The surface this nanobody covered on the large subunit of 2-oxoglutarate carboxylase from Bacteroidia was a patch of β-strands and adjoining loops, with an exposed strand edge beside several hydrophobic side chains. Every structure and binding effect described here was computed, not measured.

Target sequence: MEKKHQQEEYVDFVVTARKYKTLLTAKYKSRPMWHKPSAGDVVSHLPGTIIKIMVEEGQAVEAGQLLLIHEAMKMQNRVVAPISGVVVELNVKEGDKITKNHLMVKIESK

Starting nanobody: EVQLVESGGGVVQPGGSLRLSCAASGFTFRRYDMYWYRQAAGIERELIASINYRGGAAYVKSVKGRFTISRDNSENTMYLQMNSLRAEDTGLYYCAKPGGDSSGISGYYSPVNDYWGQGTLVTVSS

Predicted starting complex, target first:
Amino acid sequence: MEKKHQQEEYVDFVVTARKYKTLLTAKYKSRPMWHKPSAGDVVSHLPGTIIKIMVEEGQAVEAGQLLLIHEAMKMQNRVVAPISGVVVELNVKEGDKITKNHLMVKIESK
Amino acid sequence: EVQLVESGGGVVQPGGSLRLSCAASGFTFRRYDMYWYRQAAGIERELIASINYRGGAAYVKSVKGRFTISRDNSENTMYLQMNSLRAEDTGLYYCAKPGGDSSGISGYYSPVNDYWGQGTLVTVSS
């Protein structure tokens, strides 16, 4: 609820990155870490291993649809589509060890 | 209390078909995504199919095109239609309901913390 308001601030909140960033409206000029996120960018939040992939490039997906399983810190996590659209990039394979902030899937709305 | 009861397993020849059912109770079934997993002997359980609460399905590559997941919210039941069965499909098949809070680190990451049924055995033997 409270997170989608773009709130108060803005914008773009998909966010959240919330745990790490509580200052979503701050304008940082220090380096390009403040990018305008695309709502369809599915980015890893922890380092870990890709266990299962449930989609292919070019596949249509609905918001909430399971995309992949990512194991981090010995815990498996379901990663779902944040928006409906088409998978335009699939940048991981099963077995990949990935770092934090890796763009795993890019979805563009139709 | 959450209960999941799988049924429909059996022995079938290669190329055959089976339809598995998962009867669910103890929660508001229509509000939850649901999953099928399978476990061959000596191997960890693997996710094979998912169905979201609106009916959208996803499959791992090894079963896509042969298996169809579906749900009937009026009967609180999920199904897995398995066609063109192969020996490597032999295993114990489980349905799973996701555990509680889905919003782990972000709105599109959620920990796997499922409730499981007892499983139903599928044997594909020639």
């Amino acid at each position: 609820m409270e997170k989608k308001h773009q709130q108060e601030e803005y914008v773009d909140f998909v966010v959240t990155a919330r745990k790490y960033k509580t200052l979503l409206t701050a304008k940082y000029k220090s380096r390009p870490m403040w990018h305008k996120p695309s709502a369809g960018d599915v980015v890893s939040h922890l380092p870990g291993t890709i266990i299962k992939i449930m989609v292919e490039e070019g596949q249509a997906v609905e918001a909430g649809q399971l995309l992949l399983i990512h194991e981090a810190m010995k815990m498996q996590n379901r990663v779902v589509a944040p928006i409906s659209g088409v998978v335009v990039e699939l940048n991981v394979k099963e077995g990949d060890k990935i770092t934090k902030n890796h763009l795993m899937v890019k979805i563009e709305s139709k | 209390e959450v209960q999941l009861v799988e049924s429909g397993g059996g022995v079938v020849q290669p190329g055959g078909s089976l339809r598995l059912s998962c009867a669910a109770s103890g929660f508001t079934f229509r509000r939850y995504d649901m999953y099928w997993y399978r476990q061959a002997a000596g191997i960890e359980r693997e996710l094979i199919a998912s169905i979201n609460y609106r009916g959208g399905a996803a499959y791992v590559k090894s079963v896509k095109g042969r298996f169809t997941i579906s749900r009937d919210n009026s009967e609180n039941t999920m199904y897995l239609q398995m066609n063109s069965l192969r020996a490597e499909d032999t295993g114990l098949y489980y349905c799973a309901k996701p555990g509680g809070d889905s919003s782990g680190i972000s709105g599109y990451y959620s920990p796997v913390n499922d409730y499981w049924g007892q499983g139903t055995l599928v044997t594909v033997s020639s």

Numbering runs sequentially along each chain and follows no antibody scheme. At the start, the binder's CDR3 made backbone hydrogen bonds with target Gln76, Arg78 and Val80. Binder Tyr35, Tyr37 and Asp114 gathered around the Arg78 side chain, while CDR2 and nearby framework residues covered target Met54 and Leu66. Each trial was built on and compared with the best design so far, called the parent.

## Trial 1: CDR2 and position 110

Scored Asn52→Ser + Gly56→Ala + Ser110→Thr. Predicted verdict: a large gain. Gly56 had lacked a steady partner, whereas alanine rested against target Glu62 and Gln65, and binder Ala58 also reached target Leu66. Position 52 stayed peripheral, and Thr110 kept the backbone bond to target Arg78. A snugger CDR2 was a plausible cause, though no swap was isolated. All three were carried forward.

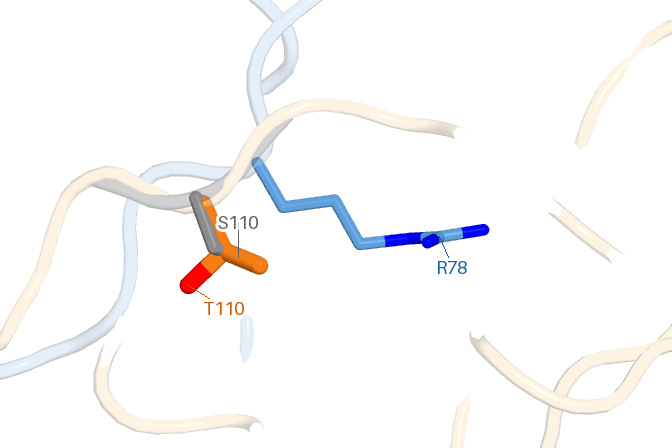
Ser110→Thr beside target Arg78, with the old side chain in gray, the new one in orange and the target in blue. Dashes in these pictures mark polar contacts in a single prediction; the text counts only contacts that most of the models share.

## Trial 2: position 109

The predicted effect of Tyr109→His on binding was favorable. Tyrosine had sat among target His45, Asn77, Val79 and Met104, hydrogen-bonding to His70. Histidine instead paired backbones with target Arg78 and leaned on Val80. Binder Tyr108 took over the contacts with target His70 and Met104, passing its Val80 backbone bond to binder Gly107. The loop had apparently slid by a residue into a better fit, and this design became the parent.

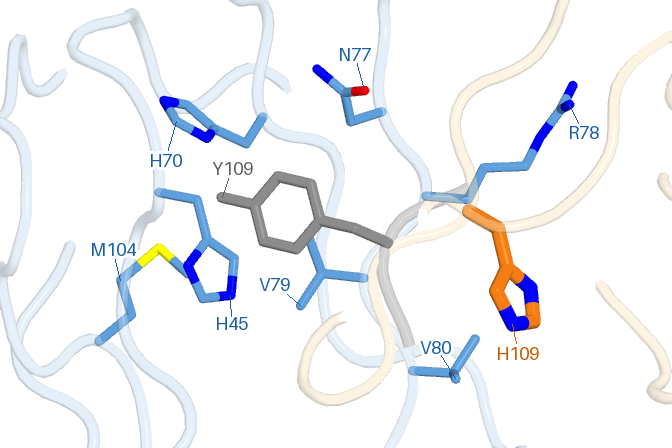
Tyr109→His with target His45, His70, Arg78 and Val80.

## Trial 3: position 59

The likely effect of Tyr59→Ile was that predicted binding got neither stronger nor weaker. Both side chains only grazed target Met54, so there was probably little to win or lose. The parent stayed.

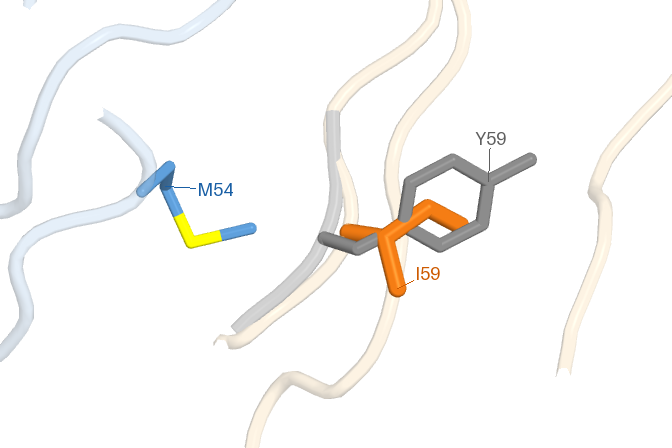
Tyr59→Ile near target Met54.

## Trial 4: positions 50, 57 and 111

Scored Ser50→Phe + Ala57→Asn + Pro111→Trp. Computed verdict: a loss. Phe50 added target Gln65 to the existing Leu66 contact, and Asn57 preserved the backbone bond to Gln65. Proline had fitted against target Gln76, but tryptophan merely brushed that stretch. The bulky rings may have been hard to accommodate, and the swaps were dropped.

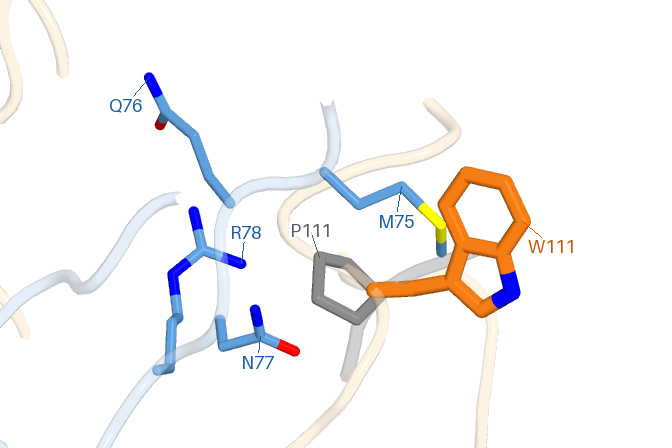
Pro111→Trp alongside target Met75, Gln76, Asn77 and Arg78.

## Trial 5: positions 35 and 59

The modelled effect of Tyr35→Gln + Tyr59→Leu on binding was strongly detrimental. The contacts did not explain it: Gln35 still met target Arg78, Leu59 remained marginal, and binder Lys64 even gained a hydrogen bond to the backbone of target Met54. Since position 59 had tolerated isoleucine, the likelier cost was losing an aromatic face against the arginine.

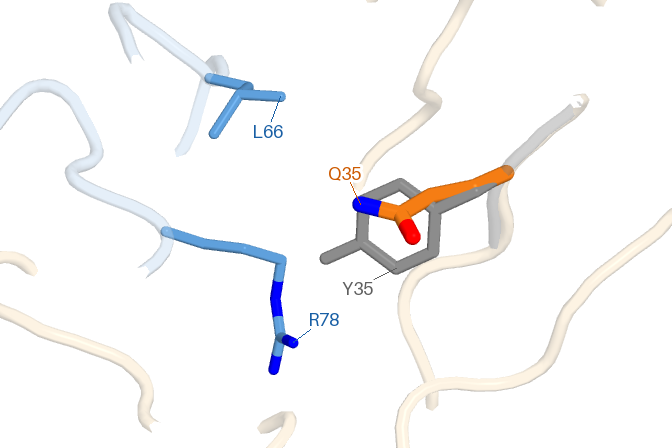
Tyr35→Gln with target Leu66 and Arg78, the old binder overlaid on the new pose.

## Trial 6: positions 107, 108 and 110

The expected effect of Gly107→Asn + Tyr108→Ser + Thr110→Gln was that binding got weaker. The backbone bonds to target Val80 and Arg78 moved from binder positions 107 and 109 to 108 and 110. Thr110's contacts with target Met75 and Asn77 disappeared, as did Tyr108's broad contact around His70. Binder His109 moved against target His45 and Val79, apparently too little compensation.

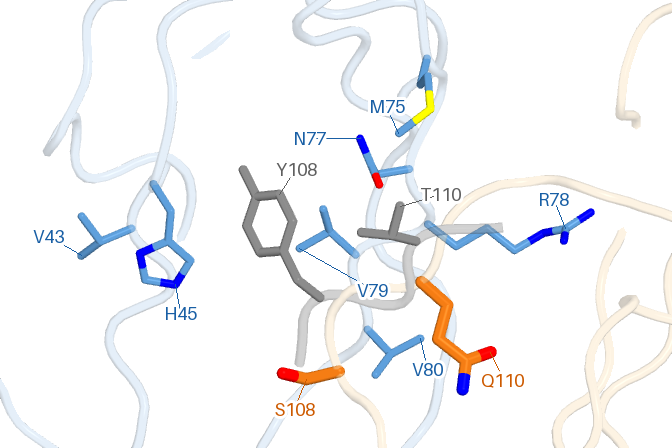
Tyr108→Ser + Thr110→Gln with target His45, Met75, Asn77, Arg78 and Val80.

## Trial 7: positions 56 and 107

Scored Ala56→His + Gly107→Ala. Predicted verdict: a loss. His56 still touched target Glu62 but gave up Gln65. Ala107 retained the backbone bond to target Val80, and binder Tyr108 gained a hydrogen bond to the backbone of target His45. Either a poorer fit at 56 or the loss of glycine's flexibility could have been responsible.

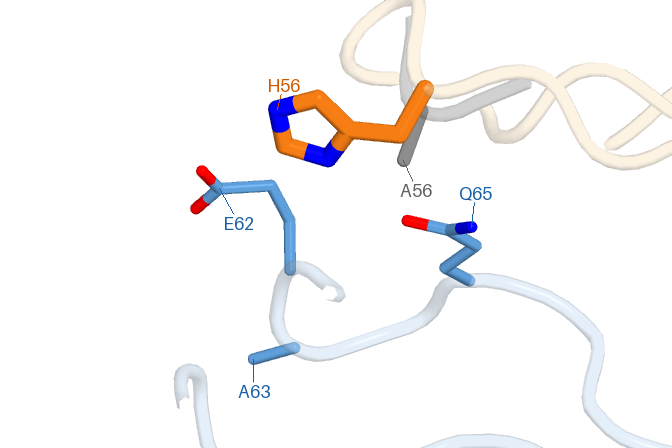
Ala56→His next to target Glu62, Ala63 and Gln65.

## Trial 8: positions 50 and 106

The computed effect of Ser50→Tyr + Ser106→Gly on binding was severely detrimental. In the parent, Ser50 lay against target Leu66, while Ser106 only skimmed His45 and Val80. The variant could not be placed reliably on the target, so crowding at 50 or a floppier CDR3 remained conjecture.

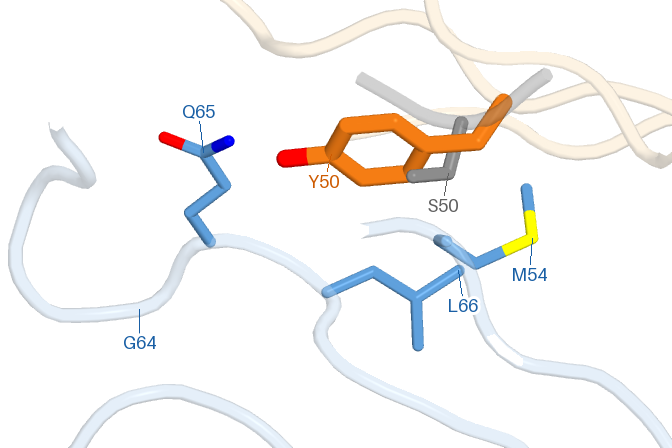
Ser50→Tyr with target Met54, Gly64, Gln65 and Leu66.

## Trial 9: positions 52, 108 and 112

Ser52→Phe + Tyr108→Phe + Val112→Trp was predicted to make binding much weaker. No dependable arrangement of the complex emerged. Phe108 lacked the hydroxyl suited to bonding with target His70, and large rings replaced residues that had lightly touched target Gly64 and Met75. Any of these could have contributed.

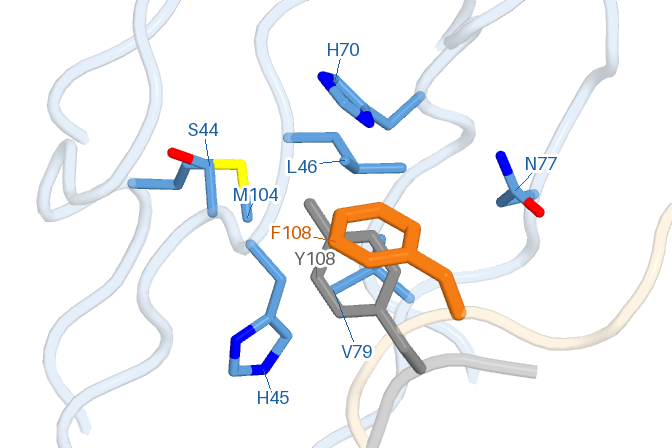
Tyr108→Phe among target His45, His70, Asn77, Val79 and Met104.

## Trial 10: positions 50 and 109

Scored Ser50→Met + His109→Tyr. Modelled verdict: a loss. The binder shifted, with Tyr109 reclaiming the site at target His70 and Tyr108 returning to target Val80 and Pro82. Met50 touched target Gln65 as well as Leu66. Reversing the swap from trial 2 may have been enough to account for the result, leaving methionine's share unclear.

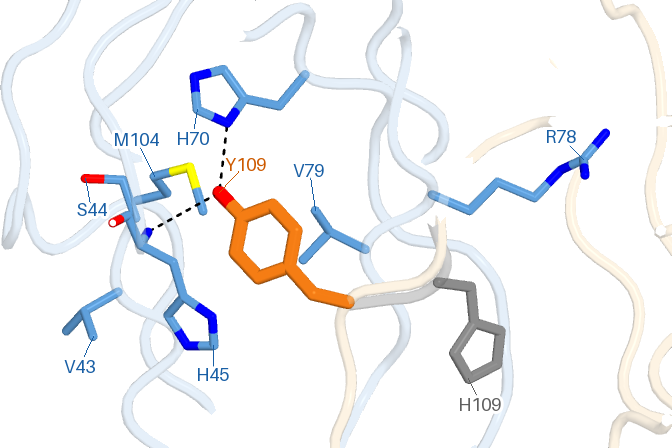
His109→Tyr with target Ser44, His45, His70, Val79 and Met104.

## Trial 11: position 50

The predicted effect of Ser50→Tyr alone on binding was strongly detrimental. Tyrosine kept the contact with target Leu66 and added a hydrogen bond to its backbone. However, binder Ala56 and Ala57 both lost target Gln65, and binder Ala58 lost Leu66. The ring seemed to prop CDR2 away from the surface, gaining a bond at its neighbors' expense. This swap could also have sufficed to explain trial 8.

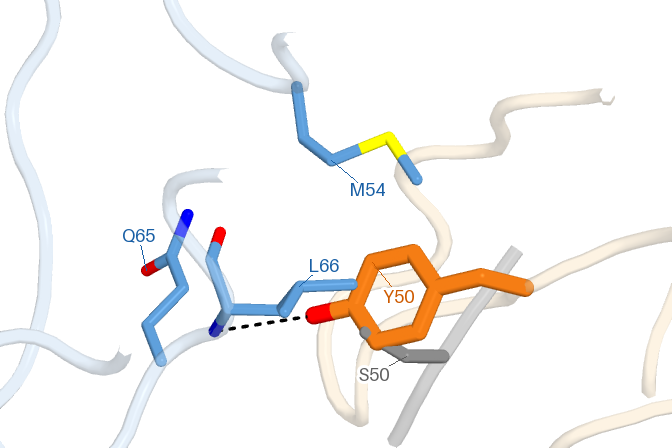
Ser50→Tyr beside target Met54, Gln65 and Leu66.

## Trial 12: positions 108 and 109

The expected effect of Tyr108→Ser + His109→Glu was that binding got weaker. Ser108 made only glancing contact with the target strand, and binder Gly107 lost its backbone bond to target Val80. Glu109 took up target His70, Asn77 and Val79, but a carboxylate was probably a poor substitute for a ring in this partly hydrophobic site.

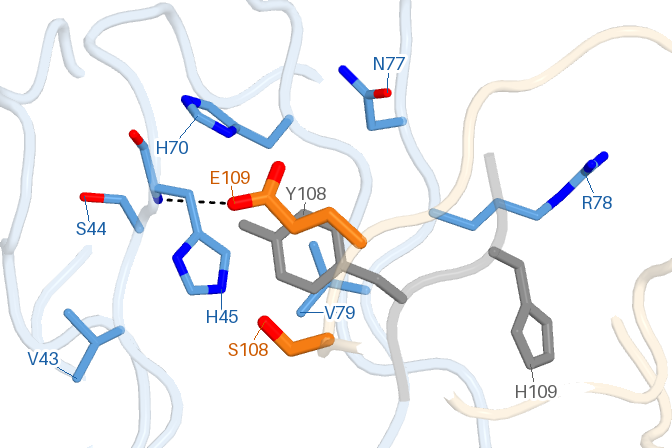
Tyr108→Ser + His109→Glu with target His45, His70, Asn77 and Val79.

## Trial 13: positions 105 and 107

Scored Ile105→Arg + Gly107→Trp. Computed verdict: a gain. Ile105 had no consistent partner, whereas the longer, polar arginine hydrogen-bonded to the backbone of target Gly64. Trp107 made no lasting target contact, and the Val80 backbone bond passed to binder Tyr108, which left target His70 for Val80 and Pro82. The benefit could have come from the new bond, the rearranged loop or both. Both swaps entered the parent.

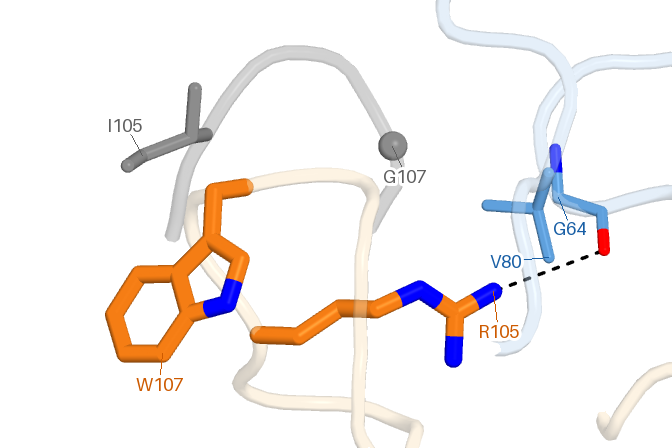
Ile105→Arg + Gly107→Trp with target Gly64 and Val80, the old binder overlaid on the new pose.

## Trial 14: positions 50 and 109

The modelled effect of Ser50→Met + His109→Leu on binding was strongly detrimental. In the new parent, His109 hydrogen-bonded to target His45 and lay against Val79. Leucine, whose side chain cannot form that bond, touched target Asn77 instead, and the binder moved. Met50 stayed on target Leu66, though its bulk may have added to the cost.

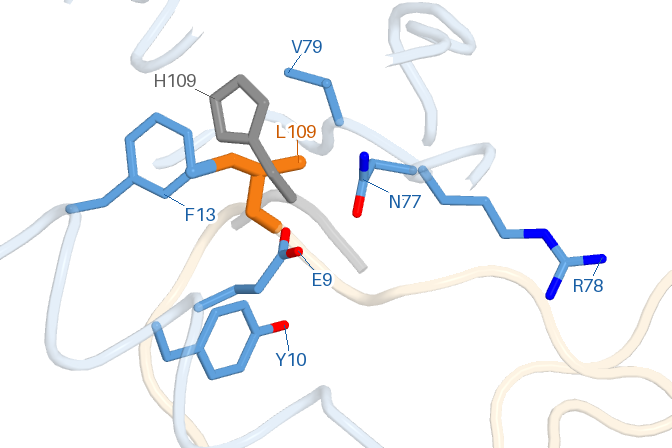
His109→Leu with target Asn77, Arg78 and Val79, the old binder superimposed on the new pose.

## Trial 15: positions 35, 58 and 105

Tyr35→Gln + Ala58→Leu + Arg105→Leu was expected to make binding much weaker. The variant's placement was too uncertain to read contacts from. The swaps removed the tyrosine that had bonded to target Arg78 and the arginine that had reached target Gly64, and they added bulk where alanine had fitted against target Met54 and Leu66.

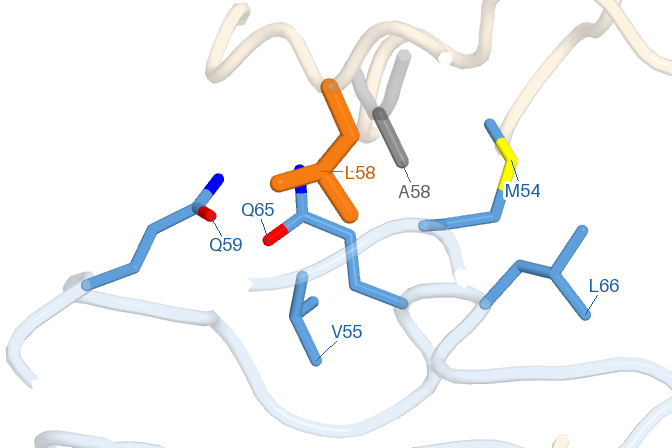
Ala58→Leu near target Met54, Gln65 and Leu66.

## Trial 16: positions 59 and 114

Scored Tyr59→Leu + Asp114→Val. Predicted verdict: a large loss. Valine gave up the salt bridge with target Arg78 and found no steady partner. The binder repositioned, with Tyr108 leaving target Val80 and Pro82 while Trp107 met target Val42 and Val79. Leu59 stayed peripheral, making the missing charge the likelier cause.

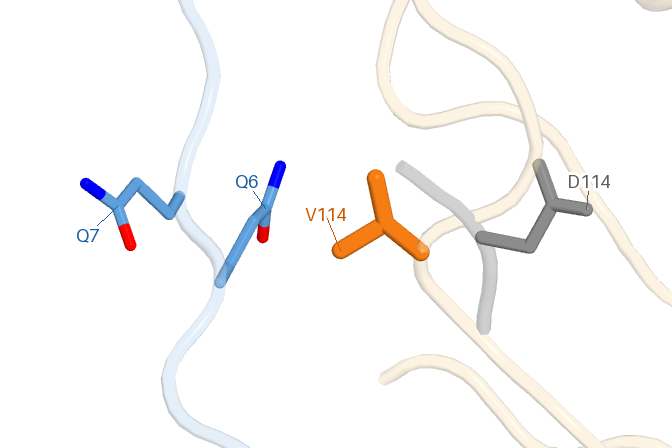
Asp114→Val with target Gln6 and Gln7, the old binder overlaid on the new pose.

## Trial 17: positions 35, 58 and 59

The computed effect of Tyr35→Arg + Ala58→Asp + Tyr59→Met on binding was severely detrimental. There was no trustworthy model of the complex. In the parent's geometry, Arg35 would have faced the like charge of target Arg78, and Asp58 would have pressed a carboxylate against hydrophobic target Met54 and Leu66. Both seemed costlier than the change at 59.

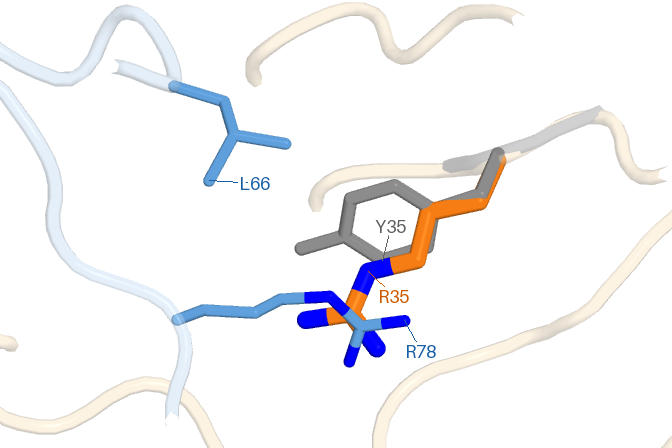
Tyr35→Arg with target Leu66 and Arg78, the variant overlaid on the parent's pose.

## Trial 18: positions 58 and 114

The expected effect of Ala58→Val + Asp114→Glu was that binding got much weaker. Although both swaps were conservative, the binder's position could not be established. Valine's branching may have crowded target Met54 and Leu66, or glutamate's extra length may have misaligned the salt bridge to target Arg78.

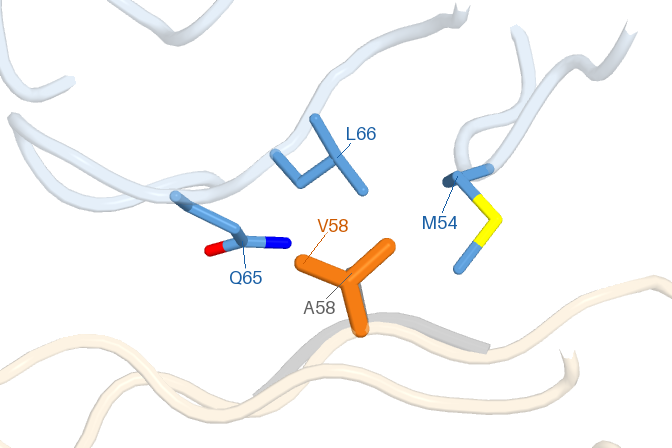
Ala58→Val with target Met54, Gln65 and Leu66, the variant superimposed on the parent's pose.

## The best design and what the target favored

The design from trial 13 ranked highest, far above the start in predicted binding. It carried Asn52→Ser + Gly56→Ala + Ile105→Arg + Gly107→Trp + Tyr109→His + Ser110→Thr.

Final nanobody: EVQLVESGGGVVQPGGSLRLSCAASGFTFRRYDMYWYRQAAGIERELIASISYRGAAAYVKSVKGRFTISRDNSENTMYLQMNSLRAEDTGLYYCAKPGGDSSGRSWYHTPVNDYWGQGTLVTVSS

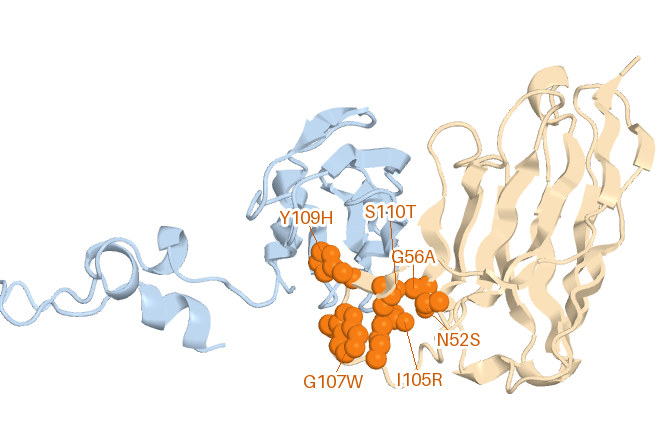
The whole final complex, with the target in pale blue, the binder in pale orange and side chains that differ from the start as orange spheres.

The predictions favored a CDR3 running along the target's strand edge, with binder Tyr108, Thr110 and Val112 pairing backbones with target Val80, Arg78 and Gln76. Histidine was preferred over tyrosine at 109 and ended up bonded to target His45, while binder Arg105 reached target Gly64. Target Arg78 was held by binder Tyr35, Tyr37 and Asp114, suggesting a need for hydrogen-bonding aromatics and a short acidic side chain. Every variant that changed 35, 108 or 114 fared worse, though always with other swaps present.

Across the neighboring patch, the predictions favored small residues at binder positions 50, 56 and 58, lying close to target Gln65, Leu66 and Met54. Hydrophobic binder Leu47 and Val60 covered Met54, and binder Glu46 formed a salt bridge with target Lys52, although these were never varied. The clearest thing to avoid was a large side chain at 50, where tyrosine alone did heavy damage. The combined swaps also argued against bulk or charge at 58, removing the tyrosine at 108, and disturbing the partners of target Arg78.